Interface edits in a minibinder designed against a Bacillales FecR domain-containing protein

The target was a FecR protein domain-containing protein from Bacillales, and the sequence used may represent a single domain of it. The binder was a 94-residue miniprotein.

Target sequence: MAKLSKSGAFHFTTSGTKALFVVPKGVDGTIAISNNSNKAFVLLLNGAITISVKPYTIARIGTLSGGFSTRVAIRTRGAVNGAFIFQQT

Starting binder sequence: MKYKVYIDKKKGRILLRPAGKYKKDKNYEIRITITKDKKLYIYHKDKGQGVRLFGESKDQISNLYDYLLKFFKKNLSKKEYEELKKIVEELLSQ

In silico complex, binder last:
Amino acid sequence: MAKLSKSGAFHFTTSGTKALFVVPKGVDGTIAISNNSNKAFVLLLNGAITISVKPYTIARIGTLSGGFSTRVAIRTRGAVNGAFIFQQT
Amino acid sequence: MKYKVYIDKKKGRILLRPAGKYKKDKNYEIRITITKDKKLYIYHKDKGQGVRLFGESKDQISNLYDYLLKFFKKNLSKKEYEELKKIVEELLSQ
């Protein structure tokens, strides 16, 4: 079975929580989120874990299976641009 | 919510669980493991939903470390925060 891989670009103009993708339960992998804009945004995992993503940086983390899916979103204040990559390991 | 902190420095493990009237609440937990080879693993359960994260590269560890410090600062006393920050830094060995 082929390993899960997801990627995309995002361009948001309004403030709020913006869903990006979901890591299914039972799937281990790595997340990279790039911020290609001059405003910081917050990476949210299941609405609880928050990681600040500074302007023009990339946030990288690993996720592990644990009986839960992981909803990956960002919280924005104004316009931001970027991209995400998830790769199952 | 107030957390009680449990530390096993020899095994590189830190556990935060609700204290006081919430001590039997199984919907909240943070478990941190720092391995001998300086990898960082976090299990965070909030409102009954868990997330398991790891940092193996320098960038991944830095992101998770910054998150942990913000969580500690928000949810622990200043004294507990400073002590726990020191312990995590010692275990990670920069």

The site lay mainly on target strands, spanning Leu45 to Ser52 and Ile58 to Leu64 along with nearby loop residues. In the starting design, the binder's fifth strand paired with the target backbone, Arg52 to target Leu64 and Phe54 to target Gly62. The binder's fourth strand reached target Ala48, Ile49 and Leu64, while its first helix lay over target Ile49 to Ile51 and Ala59 to Ile61.

All structures and binding outcomes here were predicted by computer, and none was measured. Each variant was made from, and compared with, the best design so far, called the working design. Edits always refer to the binder.

1. Y41Q, Q49L, R52A and K70Y sharply decreased predicted affinity, and the starting design was retained. Leu49 could not make the hydrogen bond from Gln49 to target Arg71. Ala52 still paired with the target Leu64 backbone but no longer reached Gly66. Gln41 stayed against target Leu64, and Tyr70 found no lasting partner. The cost could not be assigned to any one edit.

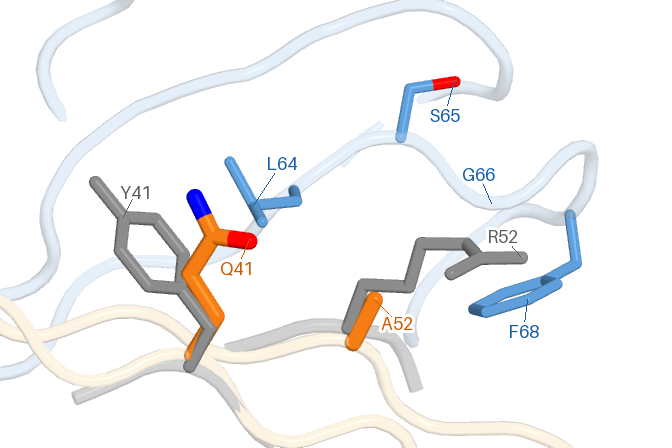
R52A and Y41Q near target Leu64, Gly66 and Phe68, with old side chains gray, new ones orange and target residues blue, as in all close-ups. In every panel, a dashed line is a polar contact in that particular model; only those that persist from model to model count as bonds in the text.

2. Q60E increased predicted affinity and entered the working design. Like the glutamine, this helix glutamate lay against target Arg60 and Ile61. A negative charge beside the arginine may have been favorable, although Glu60 formed no salt bridge and the one from binder Asp59 disappeared. Binder Val51 also traded target Leu45 and Asn46 for Thr70, so the cause was uncertain.

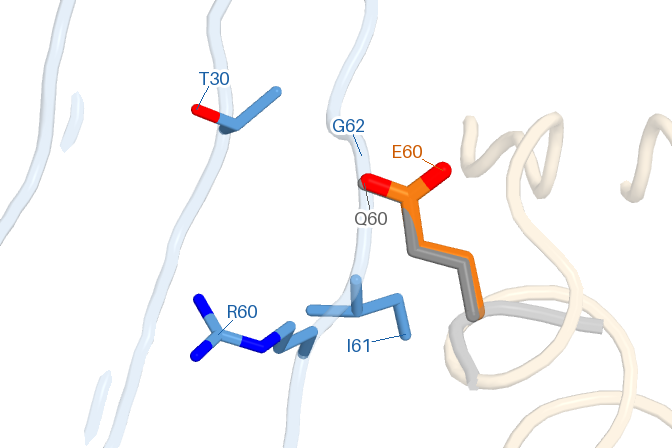
Q60E beside target Arg60 and Ile61.

3. With H44N, L53K, D59P and K70M, predicted binding was far weaker, and no reliable complex was modelled. Binder Leu53 had sat among target Leu45, Ile49, Ile61 and Thr63, a largely nonpolar patch likely to be inhospitable to lysine. Proline may also have disturbed the helix, and replacing His44 put a contact with target Ile49 at risk.

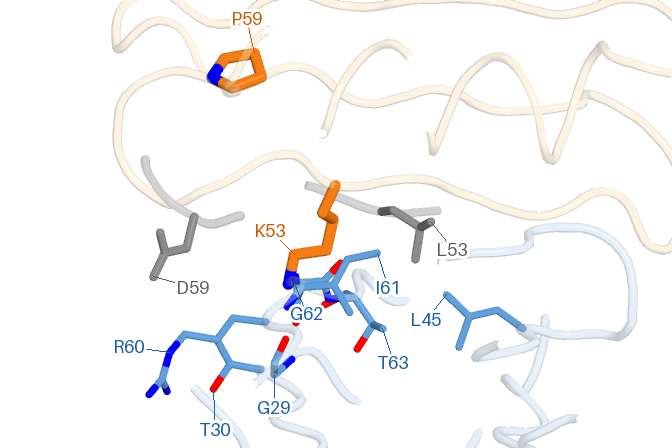
L53K and D59P, laid onto the earlier design's pose, near target Leu45, Arg60 and Ile61.

4. D59G, E60Y, Y67E and K70R were expected to hurt greatly. The binder could not be placed with confidence. All four edits fell in the helix, where Glu60 had rested on target Arg60 and Ile61, and Tyr67 on target Ile49 and Thr50. Removing the acids near the arginine and exchanging a packed ring for a charge were both plausible liabilities.

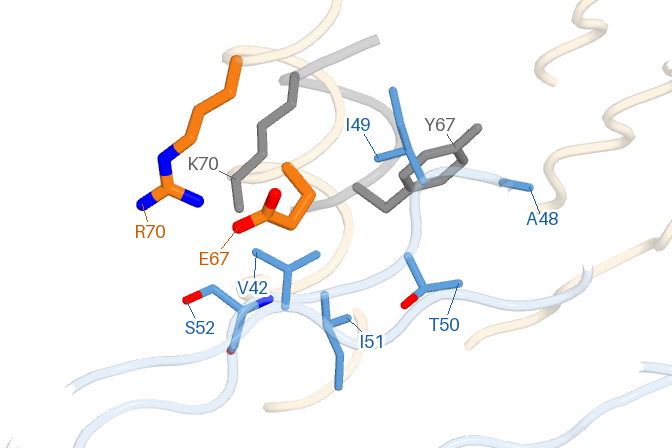
Y67E and K70R near target Ile49, Thr50 and Ser52.

5. Q49K, G50P, L53M and Y67F strengthened predicted binding, and all were carried forward. Pro50 preserved the backbone hydrogen bond to target Asn46 and added packing on Phe68, which binder Arg52 now also touched. Met53 kept target Leu45 and Ile61 while exchanging Ile49 and Thr63 for Thr50. Phe67 retained only target Thr50, and Lys49 merely grazed target Asn46. Packing thus moved away from target Ile49 and toward Phe68, which may explain the shared gain.

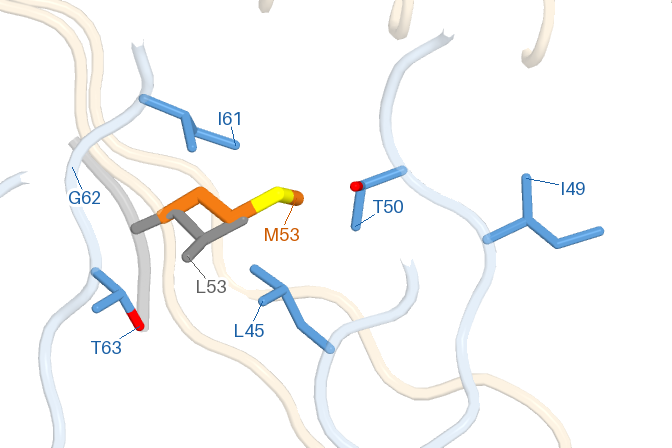
L53M among target Leu45, Ile49, Thr50 and Ile61.

6. Y41Q, F54L and E60D brought a large decrease in predicted affinity. Leu54 maintained the backbone pairing with target Gly62 but lost the ring's contacts with Gly29, Thr30 and Thr63. The shorter Asp60 no longer reached target Ile61. Binder Asp59, which had regained its salt bridge to target Arg60, and Asn63 both lost polar links to that residue. Gln41 packed on target Leu64, apparently without compensating.

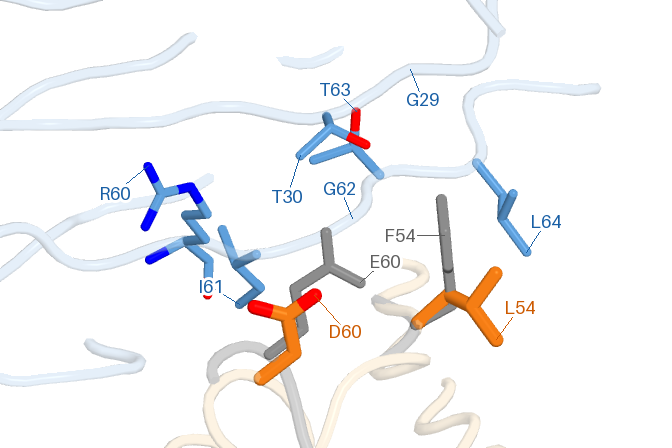
F54L and E60D near target Gly29, Thr30 and Arg60 to Leu64.

7. E60Q left predicted affinity essentially unchanged, and Glu60 was kept. Glutamine covered target Arg60 and Ile61 just as glutamate had. The charge therefore seemed dispensable in this background, despite the gain in variant 2.

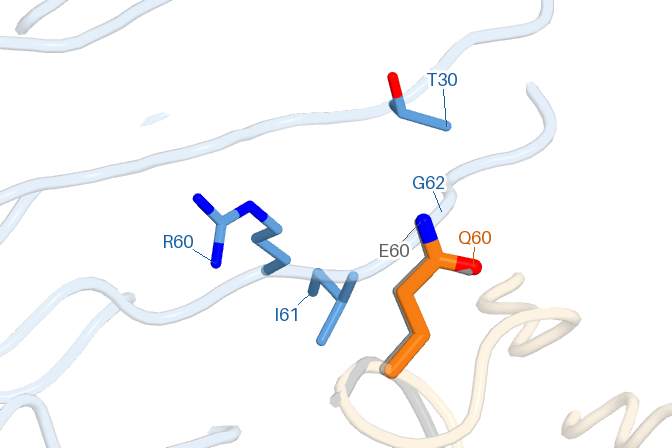
E60Q next to target Arg60 and Ile61.

8. For F54Y, L64F and F67R, predicted binding was much weaker. No dependable pose emerged, leaving the cause open. Tyrosine added a hydroxyl to a ring that had fitted against target Gly29, Thr30 and Gly62 to Leu64. Phenylalanine added bulk where binder Leu64 had met target Ile61, and arginine put a charge where Phe67 had covered target Thr50.

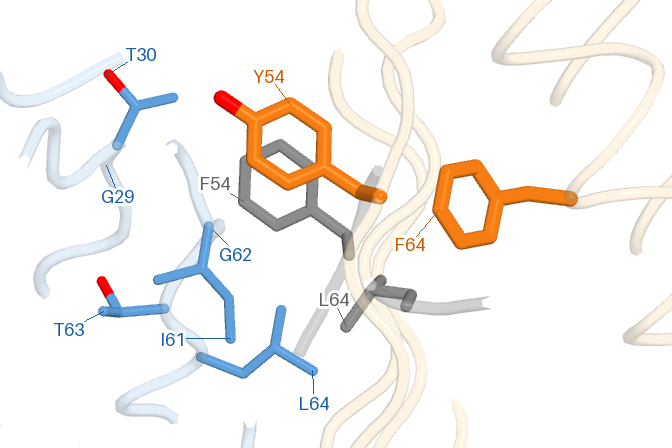
F54Y and L64F near target Gly29, Thr30, Ile61 and Gly62.

9. A19G, V51S and R52K were expected to help, and the variant became the working design. Ser51 touched target Leu45 as valine had. Lys52 held the backbone pairing with target Leu64 and the packing on Leu64 and Phe68, but dropped a backbone hydrogen bond to Thr63. Binder Asp46 regained target Ala48, while loop position 19 remained without a steady contact. These small differences did not clearly explain the gain.

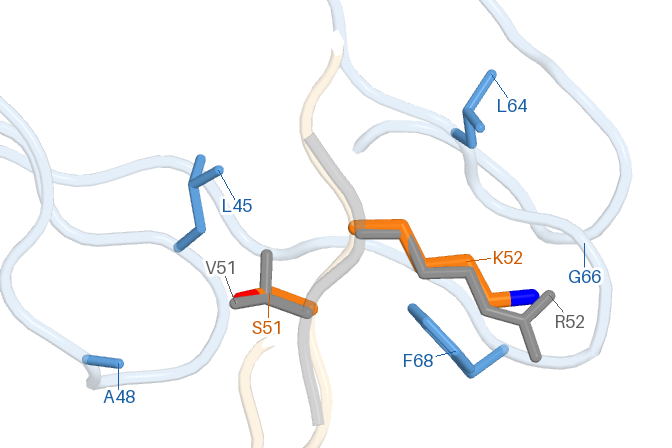
R52K and V51S near target Leu45, Leu64 and Phe68.

10. F67H alone greatly decreased predicted affinity. Histidine hydrogen-bonded to the target Thr50 backbone and leaned on Ile49, whereas phenylalanine had packed on Thr50. Binder Met53 also moved from target Thr50 to Ile49, and Phe54 lost target Gly29. The new hydrogen bond apparently could not replace the packing of a larger, nonpolar ring.

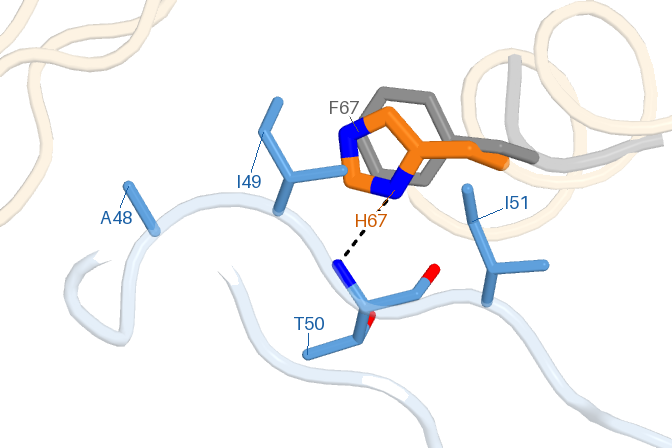
F67H beside target Ile49 and Thr50.

11. K52H weakened predicted binding. Histidine remained paired with target Leu64 and gained a backbone hydrogen bond to Thr63, but lost Phe68, which binder Tyr43 touched instead. The long, flexible chain of lysine probably suited that aromatic loop residue better than a short ring did.

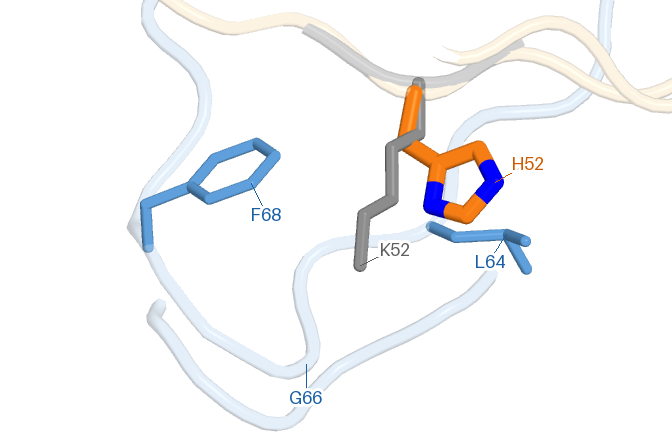
K52H near target Leu64, Gly66 and Phe68.

12. Y41R, F54L and N63Q were expected to hurt severely, and the model gave no trustworthy complex. The edits disturbed separate parts of the interface: Tyr41 on target Leu64, Phe54 over target Gly29 and Gly62 to Leu64, and Asn63, which had packed on target Ile51 and Ala59 and bonded to the Arg60 backbone.

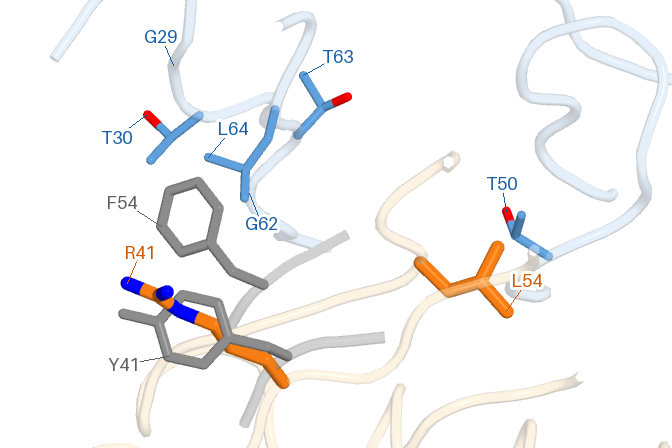
F54L and Y41R, laid onto the earlier design's pose, near target Gly62, Thr63 and Leu64.

13. M53I by itself made predicted binding far weaker. Isoleucine kept target Ile61 but exchanged Leu45 and Thr50 for Ile49. Binder Asp46, Ser51 and Phe54 also lost target Ala48, Leu45 and Gly29, respectively. Hydrophobicity alone was evidently insufficient. Branching next to the backbone may have denied isoleucine the reach to target Leu45 that both leucine and methionine had.

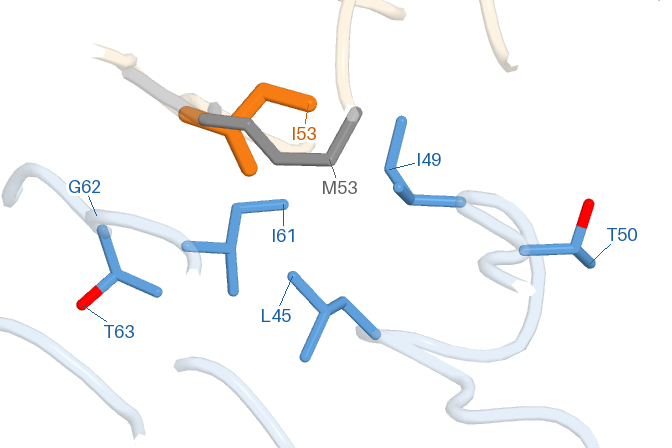
M53I among target Leu45, Ile49, Thr50 and Ile61.

14. Predicted affinity decreased steeply with K49R, P50V, S51G and F67L. The binding arrangement could not be modelled confidently. Replacing Pro50 and Ser51 may have loosened the segment that met target Asn46, Phe68 and Leu45. Position 49 stayed positive near target Arg71, and position 67 lost the ring that had covered target Thr50.

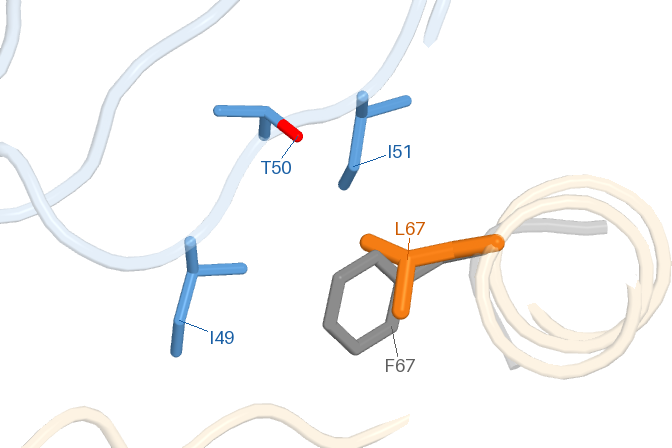
F67L near target Ile49, Thr50 and Ile51.

15. D46E, K49H, K52F and F54I gave weaker predicted binding. The strand pairing slipped by two residues, so that Phe52 bonded to target Gly62 instead of Leu64, and Ile54 to target Arg60 instead of Gly62. Phe52 thus took the former place of Phe54, suggesting that this spot favored an aromatic ring. His49 picked up target Asn46 and Phe68 as Pro50 left them, and Glu46 lost target Ala48.

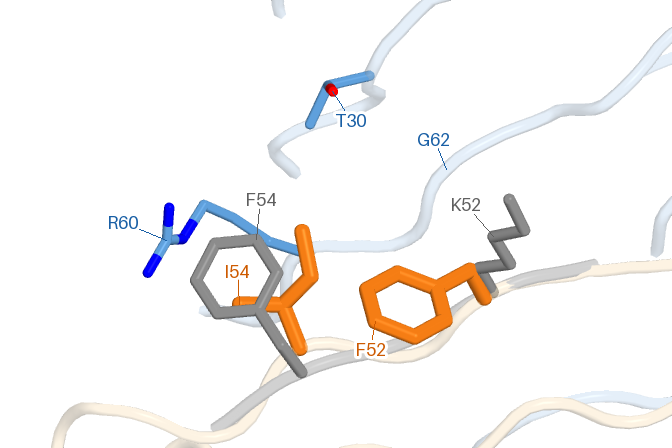
F54I and K52F near target Thr30, Arg60 and Gly62, with the old binder laid onto the new pose.

16. K49E, D59N and F67Y caused a major decrease in predicted affinity. Glu49 replaced a like-charge pairing with a salt bridge to target Arg71, Asn59 bonded to the target Arg60 backbone, and Tyr67 touched target Ile51 as well as Thr50. However, the binder shifted, with Lys52 leaving target Phe68 and Phe54 leaving target Gly29. Those losses may have outweighed the new contacts.

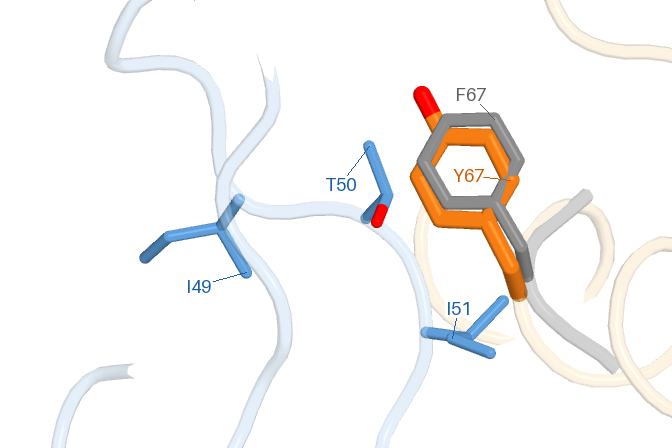
F67Y beside target Thr50 and Ile51.

17. Together, M53F, E60D and L64T were expected to hurt badly. Phe53 reached the same target residues as methionine, but Asp60 and Thr64 both lost target Ile61, and Phe54 lost target Gly29. Shortening the helix side chains over that isoleucine was a plausible cause, although the added bulk at position 53 could also have contributed.

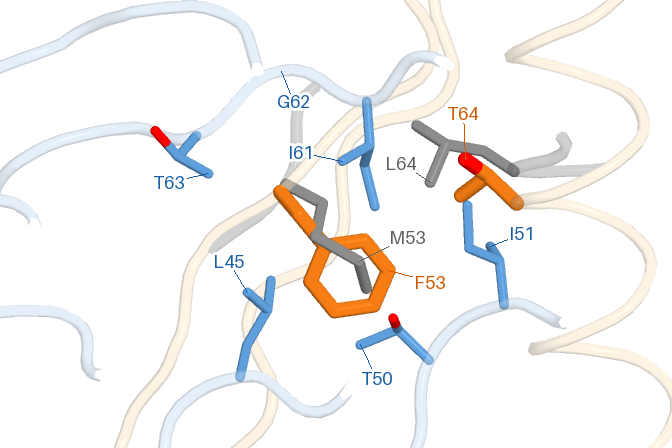
M53F and L64T near target Leu45, Thr50, Ile51 and Ile61.

18. Predicted binding was weaker with P50N, F54L and N63Q. Asn50 reproduced proline's contacts with target Asn46 and Phe68. Leu54 stayed paired with target Gly62 but gave up Gly29 and Thr63, while Gln63 kept its bond to the target Arg60 backbone but lost Ile51. The thinner packing at these two positions was the likelier explanation.

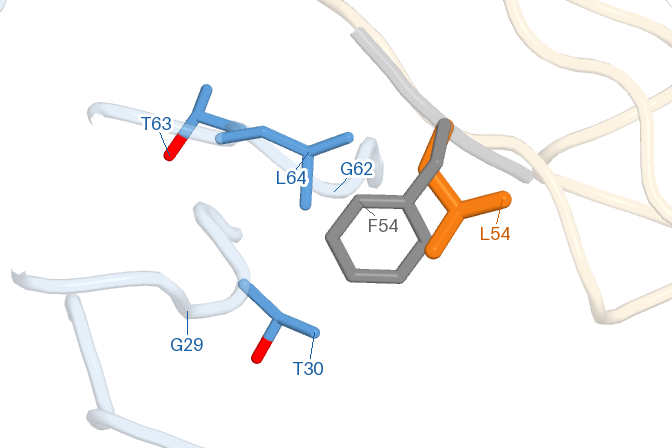
F54L near target Gly29, Gly62, Thr63 and Leu64.

19. K49V made no appreciable difference to predicted affinity, and Lys49 was retained. Valine removed the positive charge near target Arg71 and packed on Asn46, suggesting that the apparent repulsion had mattered little.

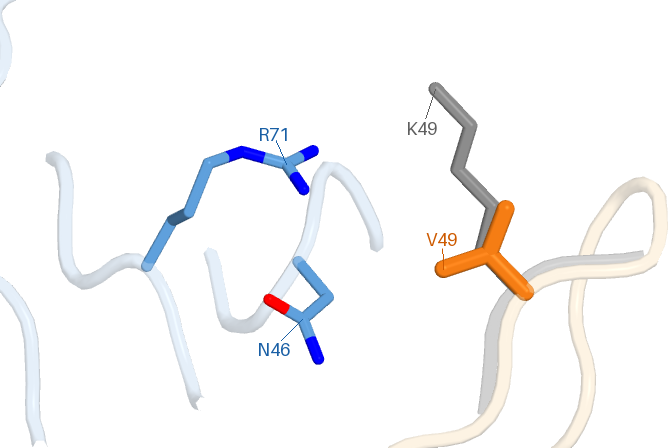
K49V near target Asn46 and Arg71.

The best design overall was variant 9, which carried A19G, Q49K, G50P, V51S, R52K, L53M, Q60E and Y67F. Its predicted binding was far stronger than that of the starting design, and its interface was modelled with confidence.

Final binder sequence: MKYKVYIDKKKGRILLRPGGKYKKDKNYEIRITITKDKKLYIYHKDKGKPSKMFGESKDEISNLYDFLLKFFKKNLSKKEYEELKKIVEELLSQ

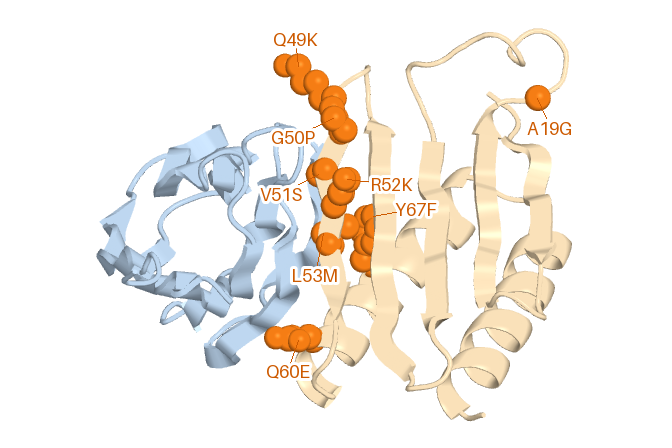
The final complex, with the target pale blue, the binder pale orange and side chains that differ from the start shown as orange spheres.

The predictions favored a binder strand paired with target Leu64 and Gly62 through positions 52 and 54, supported by well-fitted packing. They preferred a long side chain such as lysine at 52, reaching target Phe68, and methionine at 53, spanning target Leu45, Thr50 and Ile61. Phenylalanine was favored at 54, over target Gly29 and Gly62 to Leu64, although it was replaced only alongside other edits. Pro50 and Ser51 suited the neighboring target Asn46, Phe68 and Leu45, while position 49 accepted lysine or valine.

On the helix, the predictions favored phenylalanine at 67 against target Thr50, and glutamate or glutamine at 60, long enough to cover target Arg60 and Ile61. Evidence from combined edits also supported keeping Asn63 and Leu64 on the helix and Tyr41 on the fourth strand. The clearest residues to avoid, each tested alone, were isoleucine at 53 and histidine at 67 or, less severely, at 52. More broadly, the predictions disfavored shortening well-packed side chains, shifting the strand pairing, or gaining a polar bond at the expense of nonpolar contact.